User: What chemical problem does a binder face on this Crp/Fnr family transcriptional regulator from Bacteroidota?

Target: MYPELLAHIKRYVTLTAAEEELLCGRMELKKFKKKAMILEPGYHCPGNYFVLKGLLRQYIVNKKLNEQIIQFALESWWIADQDSLLNKSPATTYIQTIEETEVLLLHERDRLELFKMIPALEGYFRIMMQKSFIAAQRRVGYIFNQNDEERYRFFTKLFPGFVQRVPQYMLASYLGFTPQFLSRLRGKKEID

Starting minibinder: RNRKEAILAALYTFLKGFLYLSREFGSFTSEEVDEFYKIFYKLLKKAGISDEEFEKFIKEYFN

Predicted structure:
Amino acid sequence: MYPELLAHIKRYVTLTAAEEELLCGRMELKKFKKKAMILEPGYHCPGNYFVLKGLLRQYIVNKKLNEQIIQFALESWWIADQDSLLNKSPATTYIQTIEETEVLLLHERDRLELFKMIPALEGYFRIMMQKSFIAAQRRVGYIFNQNDEERYRFFTKLFPGFVQRVPQYMLASYLGFTPQFLSRLRGKKEID
Amino acid sequence: RNRKEAILAALYTFLKGFLYLSREFGSFTSEEVDEFYKIFYKLLKKAGISDEEFEKFIKEYFN
């Protein structure tokens, strides 16, 4: 039923036709306009979101209303407030669309049941969390070891076309750009 | 502001990812957990971030 989801899962684990049908039957398709708020602090995160189309950010806001990007989610990525799910507590992050976005919601209750019925699915989610951890480790590495220009070039090479999809202030938050570097990026784009 | 907060957010995300794998999937031995914390606190020190600054970041954004 959801070929993009099943194709992504099958890169890592094998599912039977019955297991695929069971999984797809538990997914809830949701469509959001640009800049829609999927999750706000104070509400419980309902589950994990798989991105079919579009782009999301996960971010936090301090008492001075400064935003800090935690991560982005592109097509075929999963996103959630994992602390909210793990601890059964209110979310502490925002999840917001950057573009018109379509996602598949796997409710946490259903995820826990599916892990019992489809053991391979638990293995798939473990691999996804391992990949997320490796990405976080990589981000620490380049923030510590690269200057603003090197981080920008590395990131744009790793994710071609991504920088065109997000406002530059979000990139600056995520990659830790100086105001001077951000100003140079804006000047370069205006020249072109 | 920008770089230090980006570093703090990156380090926090790294810590949370490790803890998730450890707690939910049993991915690490006790020795690996100990080594991770040693590395994590070395990274804070390398960034010029005290334990107090990291705790303040957590409180400002998550509490």
């Amino acid at each position: 039923m959801y070929p993009e989801l099943l194709a992504h899962i099958k890169r890592y684990v094998t599912l039977t036709a019955a297991e695929e049908e069971l999984l797809c039957g538990r997914m809830e398709l949701k469509k959001f306009k640009k800049k829609a708020m999927i999750l706000e602090p104070g509400y419980h995160c309902p589950g994990n979101y798989f991105v079919l189309k579009g782009l999301l950010r996960q971010y936090i806001v301090n008492k001075k209303l400064n935003e800090q990007i935690i991560q982005f989610a592109l097509e075929s990525w999963w996103i959630a407030d994992q602390d909210s799910l793990l601890n059964k507590s209110p979310a502490t992050t925002y999840i917001q669309t950057i573009e018109e976005t379509e996602v598949l919601l796997l409710h946490e209750r259903d995820r826990l049941e599916l892990f019992k019925m489809i053991p391979a699915l638990e293995g798939y989610f473990r691999i996804m969390m391992q990949k997320s951890f490796i990405a976080a480790q990589r981000r620490v590495g380049y923030i510590f070891n690269q200057n603003d220009e090197e981080r920008y070039r590395f990131f744009t090479k790793l994710f071609p076309g991504f920088v065109q999809r997000v406002p530059q202030y979000m990139l600056a938050s995520y990659l830790g750009f100086t105001p001077q570097f951000l100003s140079r990026l804006r000047g370069k784009k205006e020249i072109d | 502001r920008n770089r230090k907060e980006a570093i703090l957010a990156a380090l926090y995300t790294f810590l949370k990812g490790f803890l998730y794998l450890s707690r939910e999937f049993g991915s690490f031995t006790s020795e690996e957990v100990d080594e991770f914390y040693k590395i994590f606190y070395k990274l804070l020190k390398k960034a010029g971030i005290s334990d107090e600054e990291f705790e303040k970041f957590i409180k400002e954004y998550f509490n």

Advisor: It must cover exposed hydrophobic side chains along a target helix, including Met129, Phe133, Val140 and Phe144, while accommodating nearby charges such as Asp83 and Arg151. The binder's first helix lies along this surface, supported by its second and third. All structures and binding outcomes here come from computation, not experiment. Each variant is compared with the reference, the best design so far.

User: What does Y12N do?

Advisor: Predicted affinity is far lower, with no reliable pose. Tyr12, in the first helix, only grazes target Asp83, so its contacts hardly explain this. Asparagine's poor helix propensity may contribute.

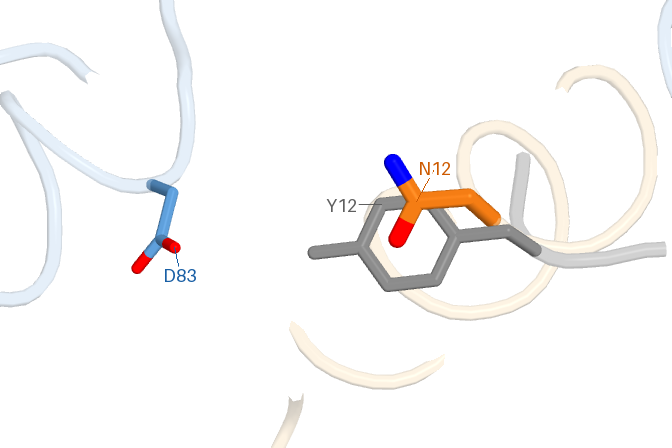
Y12N near Asp83, with the old side chain gray, the new one orange and target residues blue. Each close-up shows one of several predicted models, with close polar atoms joined by dashes; some don't hold up in repeat predictions, and the text doesn't count them.

User: And R1T+F18Y?

Advisor: Predicted binding is reduced. The N-terminal residue gives up a marginal contact, while first-helix Tyr18 rests on target Phe133 as phenylalanine does. Binder Phe14 loses target Val140, but neither substitution can be singled out.

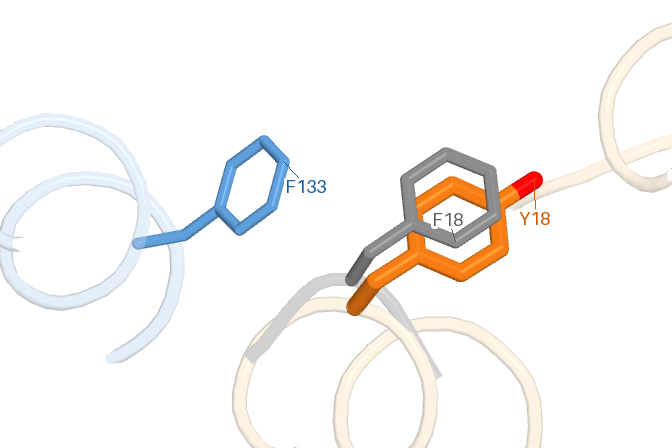
F18Y beside target Phe133.

User: How does A9K+F25I fare?

Advisor: Predicted affinity is much lower, and no dependable pose emerges. In the reference's first helix, Ala9 meets target Gln68, and Phe25 covers target Phe125, Arg126 and Met129. Lysine may crowd the first site, or isoleucine underfill the second.

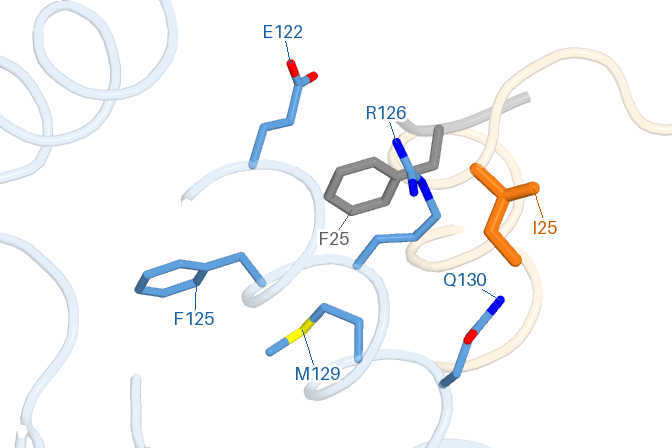
F25I, laid onto the reference pose, near target Phe125, Arg126 and Met129.

User: What about L11H?

Advisor: It reduces predicted binding. First-helix Leu11 touches target Val140 and Phe144, whereas histidine keeps only Val140. Binder Ile7 and Leu43 also lose Phe144, suggesting that a polar ring unsettles this hydrophobic cluster.

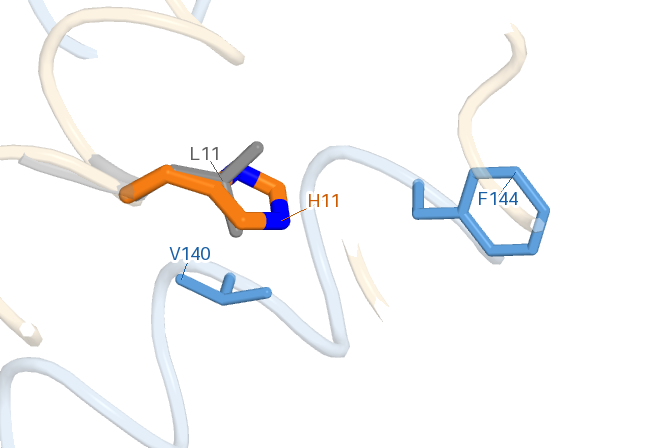
L11H beside target Val140 and Phe144.

User: And L43I+E60Q?

Advisor: Predicted affinity is lower. Second-helix residue 43 shifts from target Phe144 to Val140, and binder Ile7 loses Phe144 too. Third-helix Gln60 settles against target Asn62, which glutamate only brushes. Poorer coverage of Phe144 is a plausible cause.

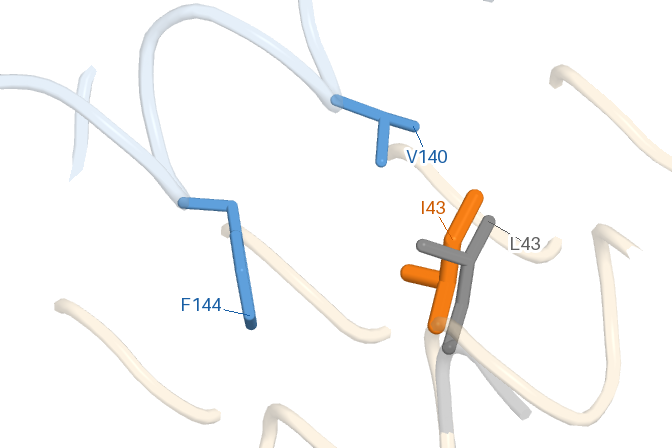
L43I near target Val140 and Phe144.

User: What happens with Y61N?

Advisor: Predicted binding is improved, making this the reference. Third-helix Tyr61 contacts target Ile60, Val61, Asn62 and Gln68; asparagine retains only Ile60. Binder Glu5 now hydrogen-bonds to target Asn62 in tyrosine's place, so removing the ring may let the binder seat better.

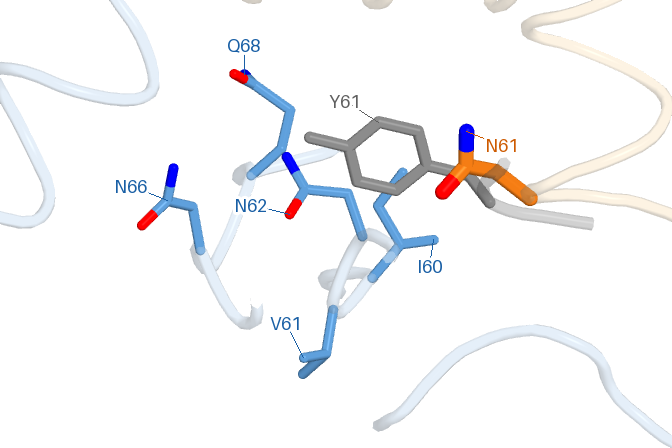
Y61N near target Ile60, Val61, Asn62 and Gln68.

User: How about Y12L+N61G?

Advisor: Predicted affinity is sharply lower. In the current reference, Tyr12 hydrogen-bonds to target Asp83, which leucine cannot do. Gly61 loses target Ile60 and may also loosen the third helix. Either could matter.

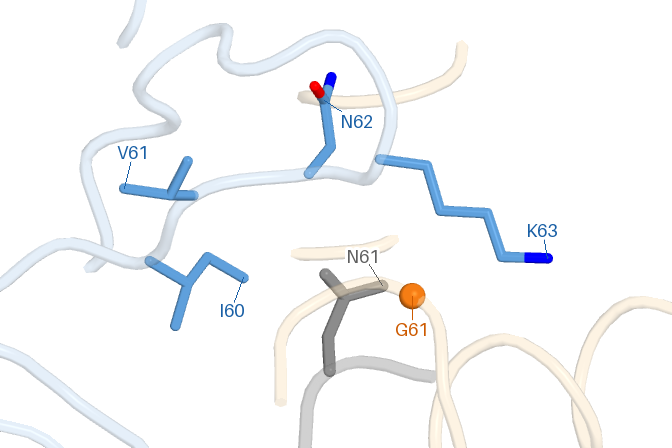
N61G near target Ile60 and Asn62.

User: And R3M+A9V?

Advisor: Predicted affinity is higher, and both first-helix substitutions join the reference. Arg3 donates a hydrogen bond to target Ile143's backbone but sits near positively charged target Arg151. Methionine gives up that bond and removes the like charge. Residue 9 moves from target Gln68 to hydrophobic Ile70. Less repulsion, better packing or both could account for the gain.

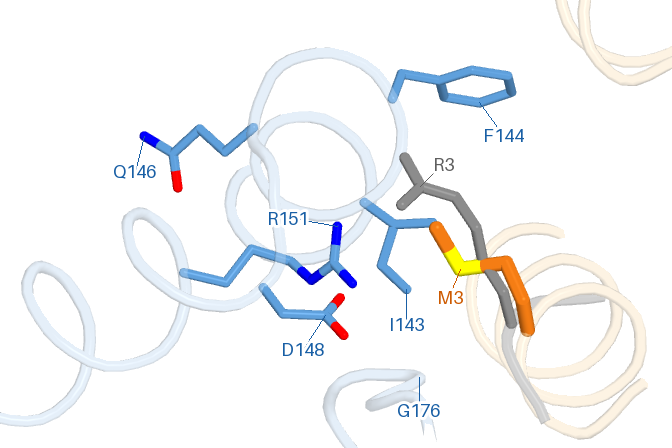
R3M near target Ile143 and Arg151.

User: What does L11Y+E60K do?

Advisor: Predicted binding is greatly reduced, leaving no trustworthy pose. Tyrosine may be too bulky for Leu11's place against target Val140 and Phe144. Meanwhile, binder Glu60 forms a salt bridge with target Lys63 in the reference, and lysine would turn that attraction into repulsion.

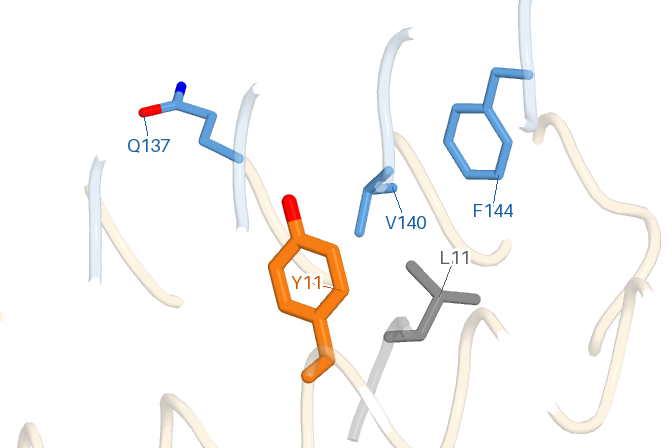
L11Y beside target Val140 and Phe144.

User: And R23K?

Advisor: Predicted binding is essentially unchanged, so the reference stays. First-helix Arg23 touches target Leu86 and hydrogen-bonds to target Asn87, while lysine makes no lasting contact. These interactions appear dispensable.

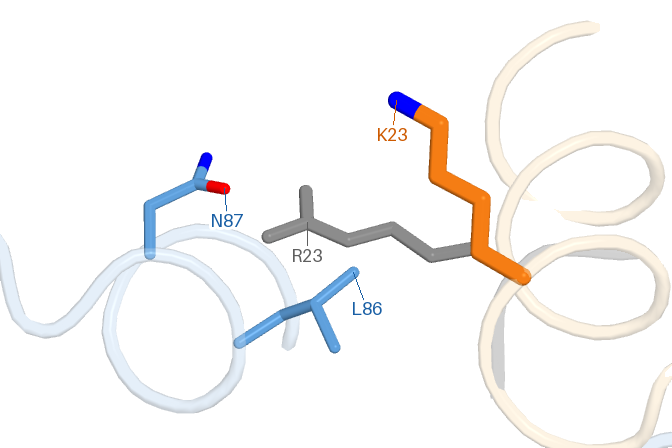
R23K near target Leu86 and Asn87.

User: What about L21H+N61M?

Advisor: This pair has far lower predicted affinity and no credible pose. First-helix Leu21 nestles among target Met129, Gln130 and Phe133, where histidine may be costly to bury. Methionine also replaces Asn61 beside target Ile60, so the cause remains uncertain.

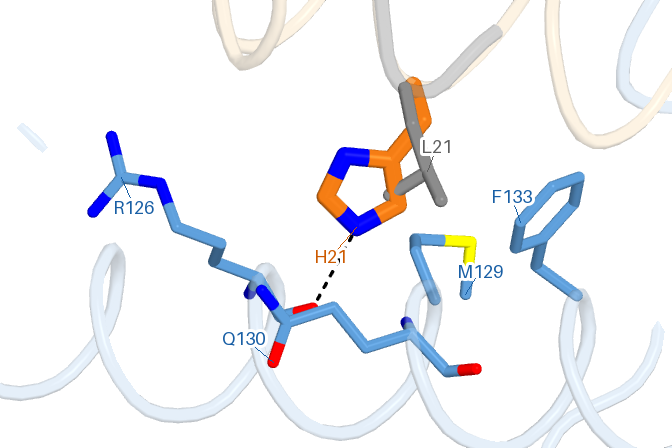
L21H among target Met129, Gln130 and Phe133.

User: And L21Y+F25A?

Advisor: Predicted binding is reduced. Tyr21 keeps leucine's three partners and adds a hydrogen bond to target Gln130. Ala25 retains only target Arg126, losing Glu122, Phe125 and Met129. The missing phenyl ring seems the likelier cause, though it is not isolated.

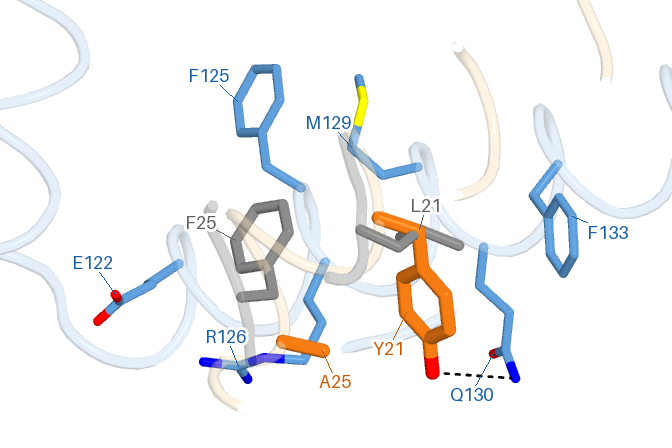
L21Y+F25A near target Phe125, Arg126, Met129 and Gln130.

User: How does M3Y+Y20F fare?

Advisor: Predicted affinity stays about the same, and the reference is kept. Tyr3 lies against target Ile143 and Arg151, which methionine only skims, and hydrogen-bonds to Ile143's backbone. First-helix Phe20 keeps target Gln82 and Met129 but loses Leu86. The effects may cancel, or both be small.

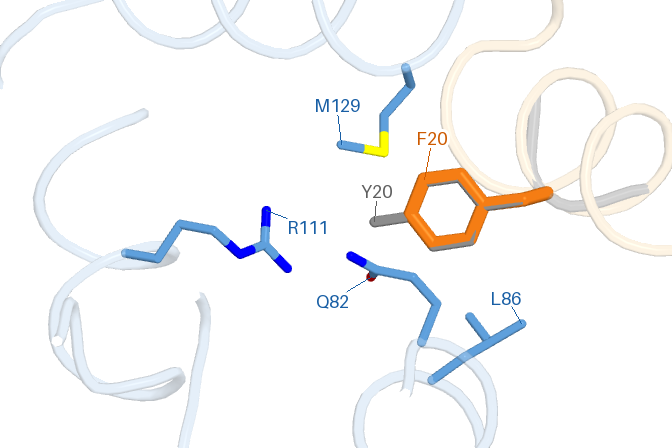
Y20F near target Gln82, Leu86 and Met129.

User: And M3N+F14I?

Advisor: Predicted binding is strongly reduced, with no convincing pose. Met3 makes little contact, but Phe14, midway along the first helix, spans target Phe133, Ala136, Gln137 and Val140. Smaller, branched isoleucine probably cannot fill that space, although Asn3 may contribute.

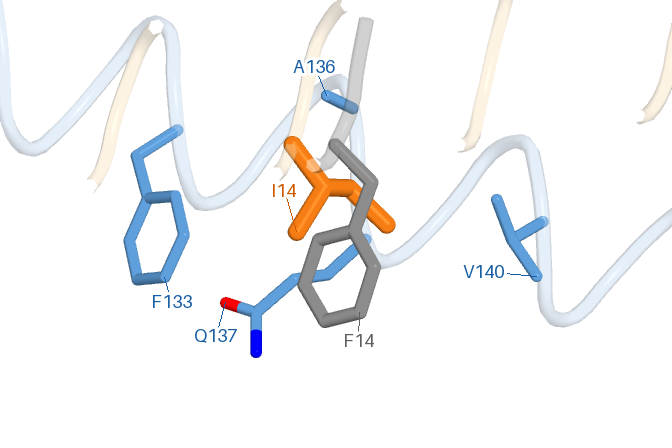
F14I among target Phe133, Ala136, Gln137 and Val140.

User: What about Y12W+N63I?

Advisor: Much lower affinity is predicted. Trp12 leans on target Ile70, and tyrosine's hydrogen bond to target Asp83 disappears. At the binder's C-terminus, Ile63 loses only a faint contact with target Thr92. Every replacement of Tyr12 accompanies a large drop, suggesting that its phenol ring suits this spot.

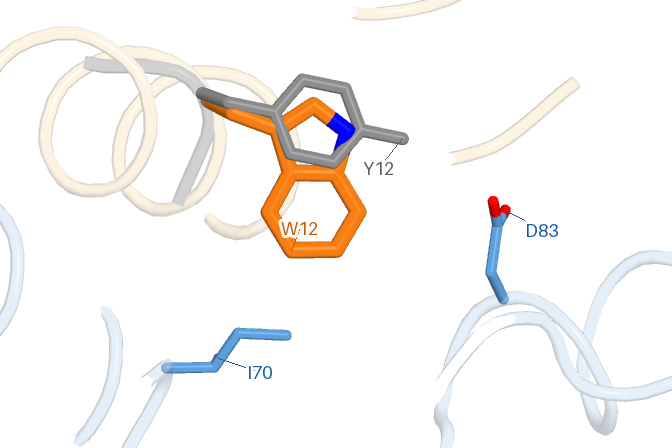
Y12W near target Ile70 and Asp83.

User: And M3T+T13M?

Advisor: Predicted binding is effectively unchanged, so neither is kept. Thr3 adds a hydrogen bond to target Gly176's backbone, and first-helix Met13 packs against target Ile70, which threonine scarcely reaches. Extra contacts bring no evident benefit here.

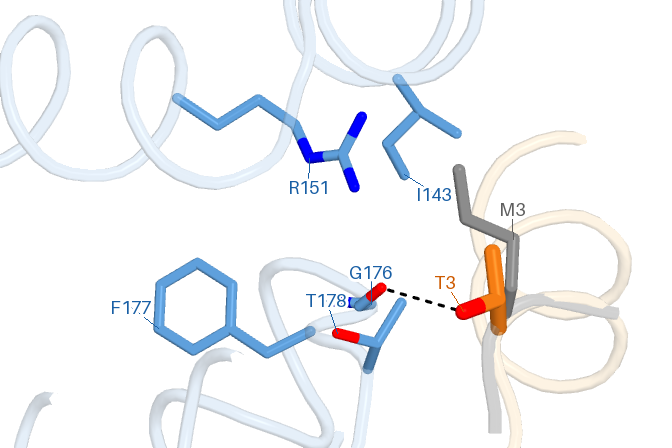
M3T near target Gly176.

User: What does A6I+G17A do?

Advisor: Predicted affinity is higher, and this becomes the reference. Both original first-helix residues hardly reach the target. Ile6 now rests on target Ser173 and Gly176, and Ala17 sets its methyl against target Phe133. Both plausibly fill gaps, and alanine may also steady the helix, but their shares are unknown.

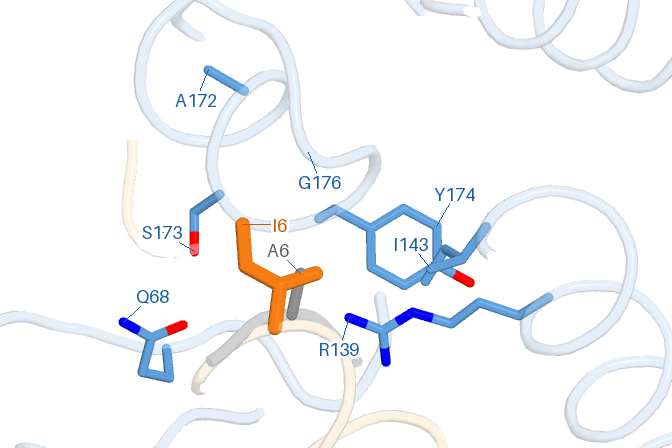
A6I near target Ser173 and Gly176.

User: Which design is best overall?

Advisor: The one carrying R3M+A6I+A9V+G17A+Y61N. Its predicted binding is greatly improved over the start, with a confidently modelled interface.

Final sequence: RNMKEIILVALYTFLKAFLYLSREFGSFTSEEVDEFYKIFYKLLKKAGISDEEFEKFIKENFN

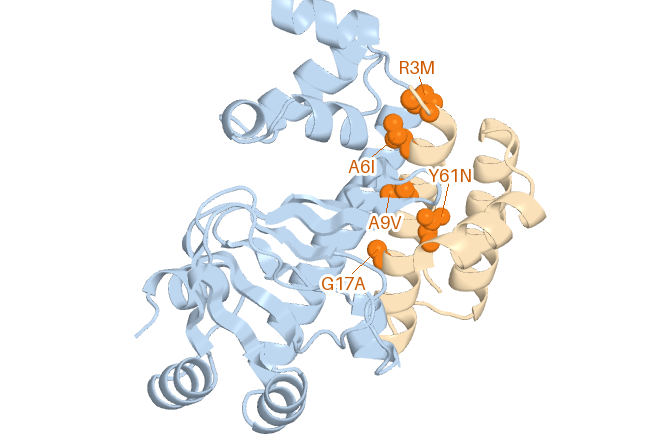
The final complex, with the target pale blue, the binder pale orange and side chains that differ from the start as orange spheres.

User: What does this target want from a binder?

Advisor: The predictions favor a continuous hydrophobic face along the first helix. Binder Phe14 and Leu21, joined by Ala17 and Phe18, surround target Phe133, while binder Phe25 covers target Phe125 and Met129. Binder Ile7, Leu11 and Leu43 enclose target Phe144. Modest aliphatic side chains suit positions 6 and 9, and an uncharged residue appears to suit position 3, near target Arg151.

At the edges, the models favor Tyr12 beside target Asp83 and asparagine over tyrosine at 61. They also retain salt bridges from binder Lys16 to target Asp83 and from binder Glu60 to target Lys63.

They argue against histidine at 11 and, less certainly because the substitutions come in pairs, against shrinking Phe14 or Phe25, tyrosine at 11, histidine at 21, or lysine at 9 or 60. Close, chemically matched packing appears to matter more for predicted binding than extra contacts at the rim.